Student: The target is an SRPBCC domain-containing protein from Nocardia.

Target sequence: MSRSRARLHTIDGYVLRFERDLVWQPPERLWSLLTEERTPAVGGPAPVRSTNAHVEAGELVGVEPPRRLEYRWRHDGAVAGTVRWSFEADPDLGVRVELRQTLPDGLARLRPELLAAWHVQLELFFAATQGDIRCPWPADRVAALTARYAAGLGE

Starting binder: MSDLDFKAYIERNGITLQLTDDGKATVLGYPGFKINLDEDITVAEDEDGEFHVYLNKAKIEGKSEEEVEEIAEEALAEFLRRKAELAQ

Predicted starting complex, target first:
Amino acid sequence: MSRSRARLHTIDGYVLRFERDLVWQPPERLWSLLTEERTPAVGGPAPVRSTNAHVEAGELVGVEPPRRLEYRWRHDGAVAGTVRWSFEADPDLGVRVELRQTLPDGLARLRPELLAAWHVQLELFFAATQGDIRCPWPADRVAALTARYAAGLGE
Amino acid sequence: MSDLDFKAYIERNGITLQLTDDGKATVLGYPGFKINLDEDITVAEDEDGEFHVYLNKAKIEGKSEEEVEEIAEEALAEFLRRKAELAQ
């Protein structure tokens, strides 16, 4: 009689993840806003840019309209991981939005800044879904959120 | 606007932390049972009863497949000992 062994997982680095449930917003509208009504294709450039100077959007590796967009991200010119946007309809909640970024151990020092920048970028994205095109990048809020996320991480 | 409009998480080595903007982090509950044995090793038993061993890449660098399997078996044995102790 054979016995199962534990499944092995080799882990390198971190996953940063944000979730928010939205009512009254279909995935198609979020997709249109995210892609700026372009037609993204695997192997092509991502239509989304990070507002954080440490992150540059690169090659698309997954496109599944209207629910999923995944692309590589770069730091100082080198591929550092992937970013995935997901829009999943939920009959009880409306739409669940998830942003997921992989981050190697070598860039662990960036965790608070990345979390803060995504937090603000997502705020601006959701304001845009309501027709509110917010103006300048709110540097003071980003700095405050960076400090708060660093405290949460014990840093 | 509320500082907690979003749920934010960070995951490493099979452990998920939920982050709050008041400077705290909370280990997210796992549907099965999970123990972080040290900074490089976490072991979990999922809802289906399957075991998962999460090893940091640095822990296994330069080791043979047999050595990695031994590390994983020792980790699972330690997990089972600690699980049994917590049940008492």

Tutor: Every structure here is a prediction, and every verdict on binding is computed from those structures rather than measured.

Student: Binder N13, in a loop, only grazes target I11. Does N13→L impair predicted binding?

Tutor: No, it improves predicted binding, and this variant becomes the incumbent. L13 packs against target I11, probably because leucine offers that hydrophobic side chain a better partner than a polar amide does.

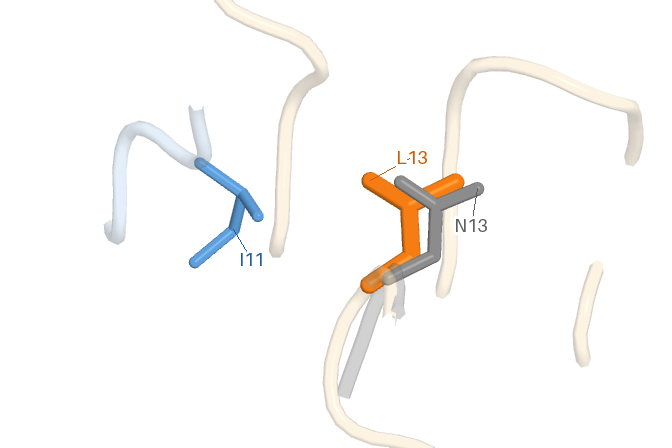
N13→L beside target I11, with the old side chain in gray, the new one in orange and target residues in blue. Only one of the repeated predictions is pictured each time, with dashes for its possible hydrogen bonds; the text goes by what most predictions agree on, which may be fewer bonds.

Student: Binder F51, in a strand, rests on target A6 and makes a backbone hydrogen bond with R7. Would you expect F51→T to help engagement?

Tutor: No, it should hinder engagement, so F51 stays. T51 keeps both contacts, and binder L76 also reaches target A6. The contacts don't explain the decline, though threonine may bury less surface than the aromatic ring.

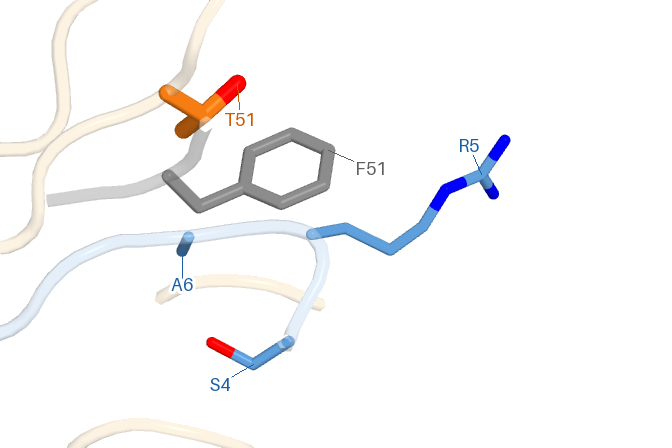
F51→T near target S4, R5 and A6.

Student: Binder K7 pairs its strand backbone with target E19. Is the interaction likely to be reinforced by K7→E?

Tutor: No, it is likely undermined, and badly. The variant has no reliable placement on the target. Glutamate could make the same backbone bond, so the trouble may be a negative charge beside target E19.

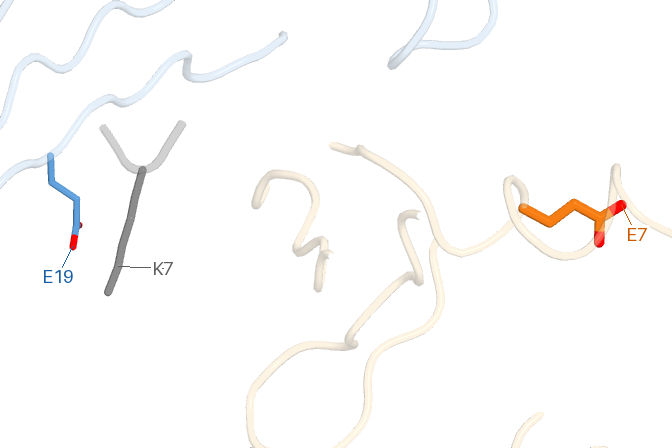
K7→E overlaid on the earlier pose, with target E19.

Student: Binder D5, in a loop, just brushes target R20. Tighter or looser binding after D5→L?

Tutor: Much looser, by prediction, with no dependable pose. So faint a contact hardly explains that. Aspartate may suit the nearby arginine or help shape the loop.

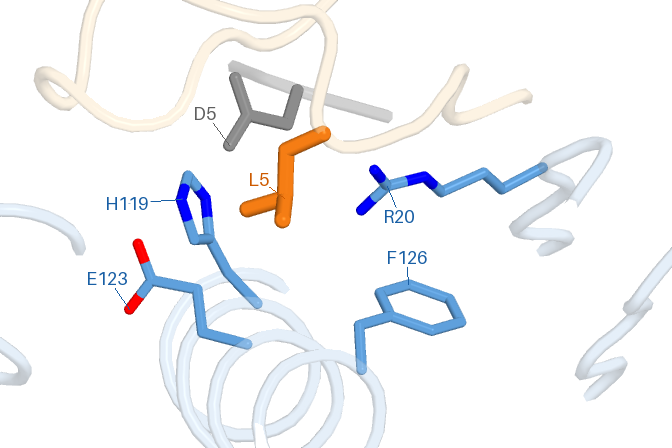
D5→L near target R20, H119, E123 and F126.

Student: Binder V53 packs against target L8, and its strand backbone bonds with R7 and H9. Could V53→H weaken the interaction?

Tutor: Yes, it likely weakens it greatly, and the complex becomes uncertain. Valine favors strands and complements a leucine, whereas a bulkier, polar ring probably fits poorly here.

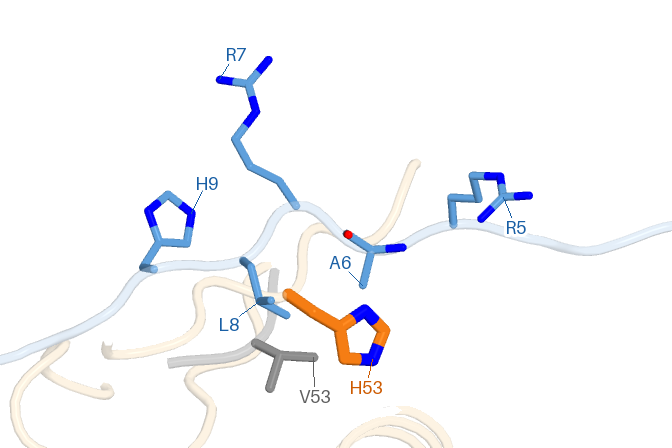
V53→H overlaid on the earlier pose, along target R5 to H9.

Student: Binder A25, in another strand, makes only glancing contact with target G152. Does A25→T impair binding?

Tutor: Yes, predicted binding is severely impaired, and no convincing pose emerges. There may be little room beyond a methyl group, either against the target or within the binder.

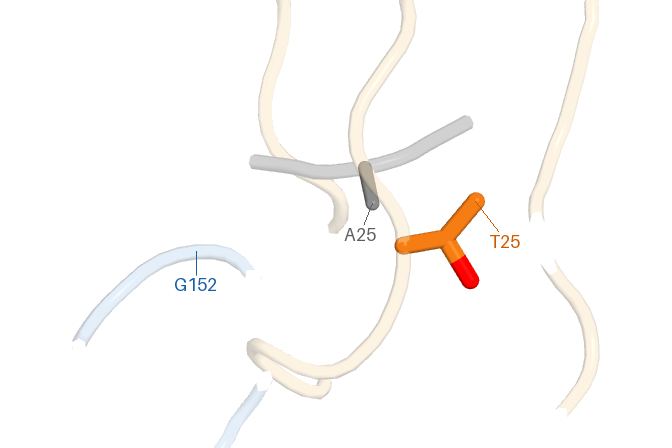
A25→T beside target G152.

Student: Binder E69, in the helix, forms a salt bridge with target R5. Would you expect E69→R to help?

Tutor: No, it should hinder engagement considerably. R69 finds no lasting target contact, and binder E11 loses its packing on target V15. The reversal probably trades attraction for repulsion near the target's arginine-rich N-terminus.

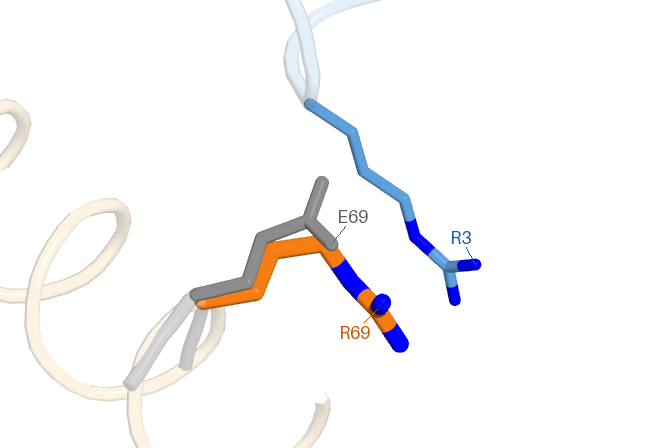
E69→R near target R3, with the old binder overlaid on the new pose.

Student: Binder Y9 lies against target R17 and E19, with a backbone bond to R17. Is the interaction likely to be reinforced by Y9→L?

Tutor: No, it is likely undermined severely, leaving the binder's position unresolved. Tyrosine's broad ring and polar tip plausibly suit these long, charged side chains better than leucine does.

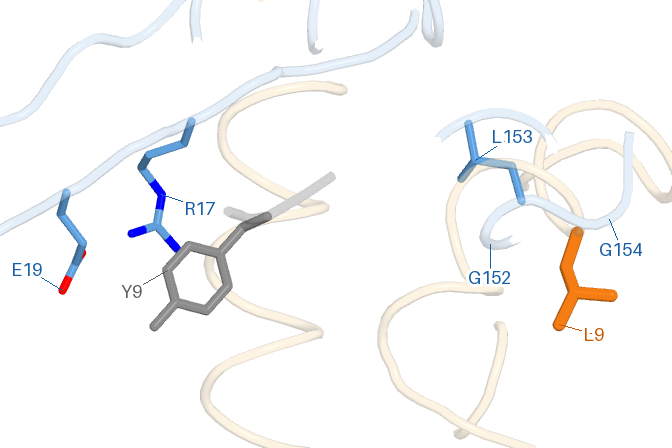
Y9→L overlaid on the earlier pose, with target R17, E19 and G152 to G154.

Student: Back to binder A25 and its light touch on target G152. Tighter or looser after A25→N?

Tutor: Far looser in the prediction, again without a trustworthy pose. Threonine and asparagine are both larger and more polar than alanine, so size, polarity or both could be responsible.

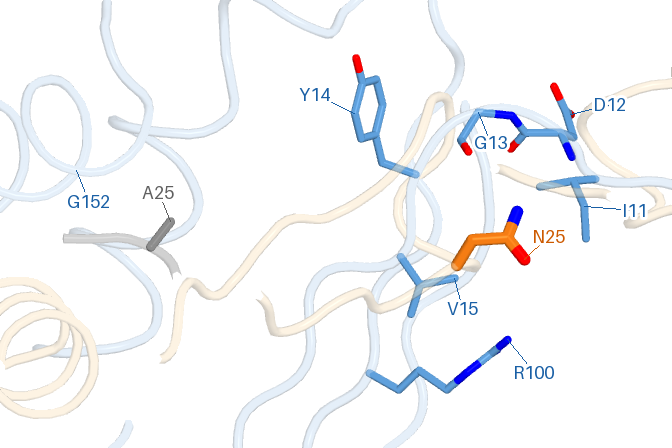
A25→N overlaid on the earlier pose, with target I11 to V15, R100 and G152.

Student: Binder A8, in the first strand, packs against target F18. Could A8→E weaken the interaction?

Tutor: Yes, it likely weakens it sharply, and no credible complex forms. Burying a carboxylate against a phenylalanine would cost it its water without supplying a charged partner.

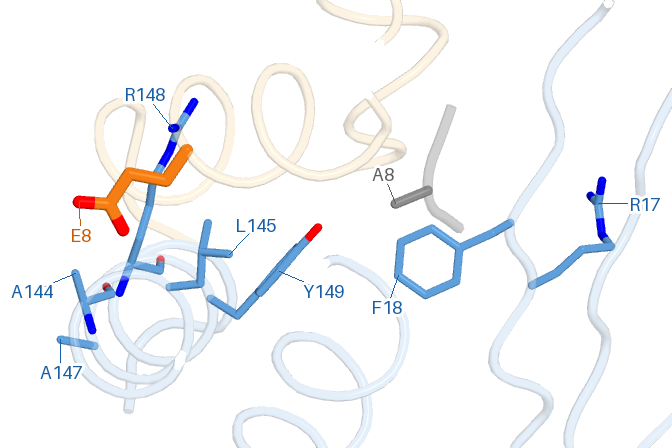
A8→E overlaid on the earlier pose, with target R17, F18, L145, R148 and Y149.

Student: Binder L55 packs against target L8, and its strand backbone bonds with H9 and I11. Does L55→R impair binding?

Tutor: Yes, predicted binding is heavily impaired. Those backbone bonds survive, but the L8 packing goes, the pose shifts, and binder G23 loses its backbone bond with target G152. Strand pairing alone seems insufficient when a charged side chain replaces the hydrophobic one.

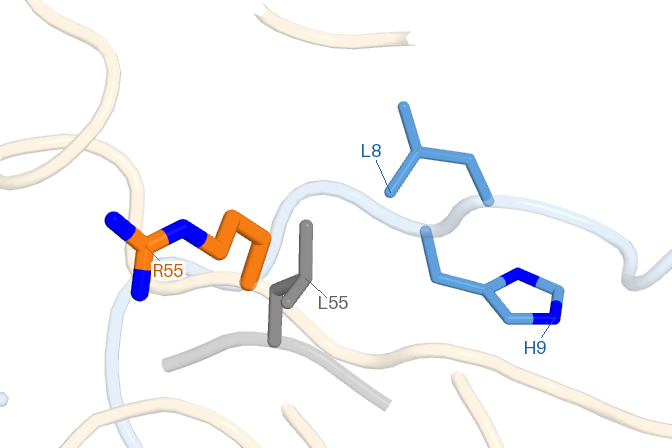
L55→R near target L8 and H9, with the old binder overlaid on the new pose.

Student: Binder L4, in a loop, has no consistent contact with the target. Would you expect L4→A to help engagement?

Tutor: No, it should hinder it a great deal, with no well-defined pose remaining. The contacts offer no explanation, though leucine might support the binder's own structure.

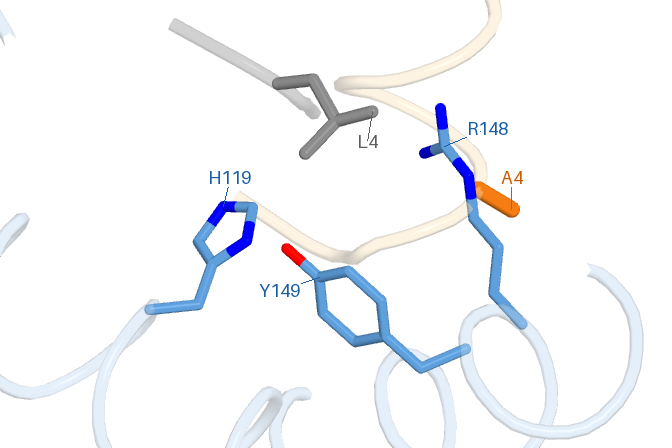
L4→A overlaid on the earlier pose, with target H119, R148 and Y149.

Student: Binder E73, in the helix, also lacks a regular target contact. Is the interaction likely to be reinforced by E73→T?

Tutor: No, it is likely left about as is, and the incumbent stands. T73 only skims target R3, presumably too lightly to matter.

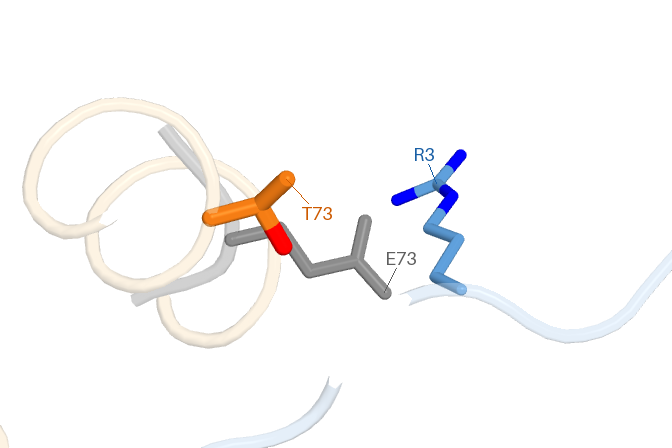
E73→T beside target R3.

Student: Binder I10, in the first strand, nestles against target Y14, L16, L115 and L153. Tighter or looser after I10→M?

Tutor: The prediction is much looser, with no settled pose. Methionine is hydrophobic too, so shape probably matters: branched isoleucine may fill this patch and steady the strand better than a flexible chain.

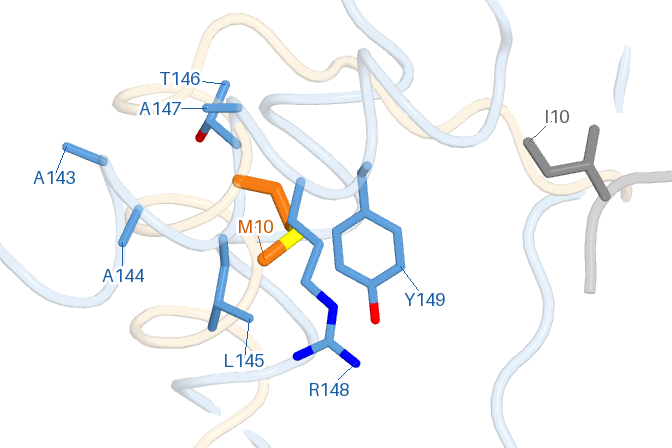
I10→M overlaid on the earlier pose, with target A143 to Y149.

Student: Back to binder E73, which holds no stable contact with the target. Could E73→L weaken the interaction?

Tutor: Yes, it likely weakens it greatly, and the binder cannot be placed reliably. Since threonine is tolerated, losing the charge is not a sufficient reason. The position may prefer a polar residue, but the contacts don't settle it.

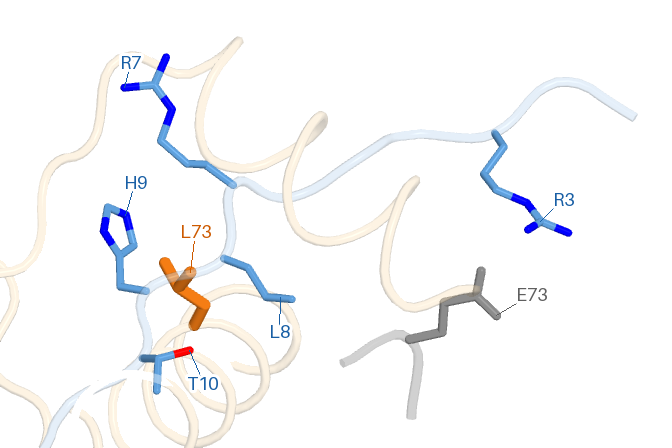
E73→L overlaid on the earlier pose, with target R3 and R7 to T10.

Student: Binder F6, in a loop, packs against target R20, H119, L122 and E123. Does F6→Y impair binding?

Tutor: No; predicted binding is left essentially intact, and the incumbent keeps F6. Y6 retains that packing and adds hydrogen bonds to target R20 and the backbone of L122 and E123. Binder D5 and L76 gain packing on target R20 and R5, respectively, while binder D21 loses a hydrogen bond with target R148. The new bonds may merely repay the cost of taking the hydroxyl out of water.

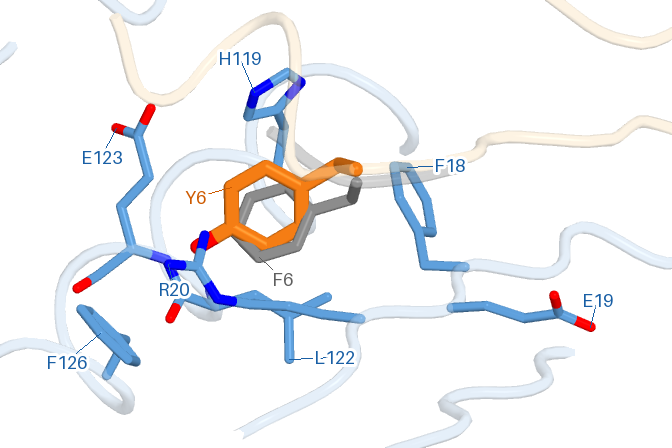
F6→Y among target F18, R20, H119, L122, E123 and F126.

Student: Binder A8 still sits against target F18. Would you expect A8→I to help engagement?

Tutor: Yes, it should help, and this variant becomes the incumbent. I8 still packs against target F18, and binder L76 gains packing on target R5, although binder G23 loses its backbone bond with target G152. Isoleucine probably covers the ring more fully and favors the strand. Set beside A8→E, this suggests room for a larger side chain, provided it is hydrophobic.

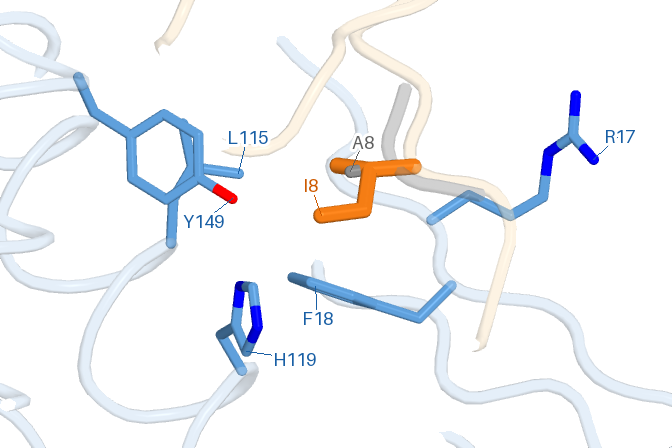
A8→I among target R17, F18, L115, H119 and Y149.

Student: Which design comes out best overall?

Tutor: The one carrying A8→I/N13→L. It has a confidently modelled interface and is predicted to bind far better than the starting design.

Final binder: MSDLDFKIYIERLGITLQLTDDGKATVLGYPGFKINLDEDITVAEDEDGEFHVYLNKAKIEGKSEEEVEEIAEEALAEFLRRKAELAQ

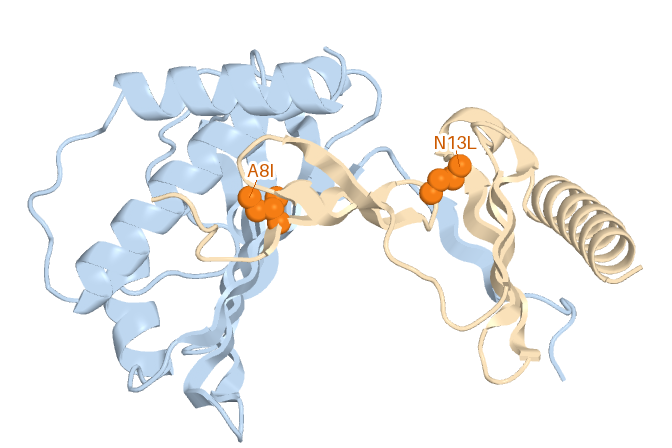
The whole final complex, with the target in pale blue, the binder in pale orange and the side chains changed by A8→I/N13→L as orange spheres.

Student: What does this target want from a binder?

Tutor: The predictions favor two stretches of backbone pairing. Binder residues 7, 9 and 11 pair with target E19, R17 and V15, while binder residues 51, 53 and 55 run along target R7, H9 and I11.

Around that frame, they favor well-fitted hydrophobic side chains: binder I8 on target F18, binder I10 on target Y14, L16 and L153, binder L13 on target I11, and binder V53 and L55 by target L8. Aromatic rings suit binder positions 6, 9 and 51, with either phenylalanine or tyrosine at 6.

Complementary charges appear useful too. Binder E11 and R12 form salt bridges with target R17 and D105, though neither is tested by an edit, and the predictions prefer binder K7 and E69 to their charge reversals.

They disfavor charges at binder positions 8 and 55, histidine at 53, methionine at 10, and larger polar residues at 25. They also favor keeping binder L4 and D5 and avoiding leucine at 73, so a position with little target contact is not necessarily free to change.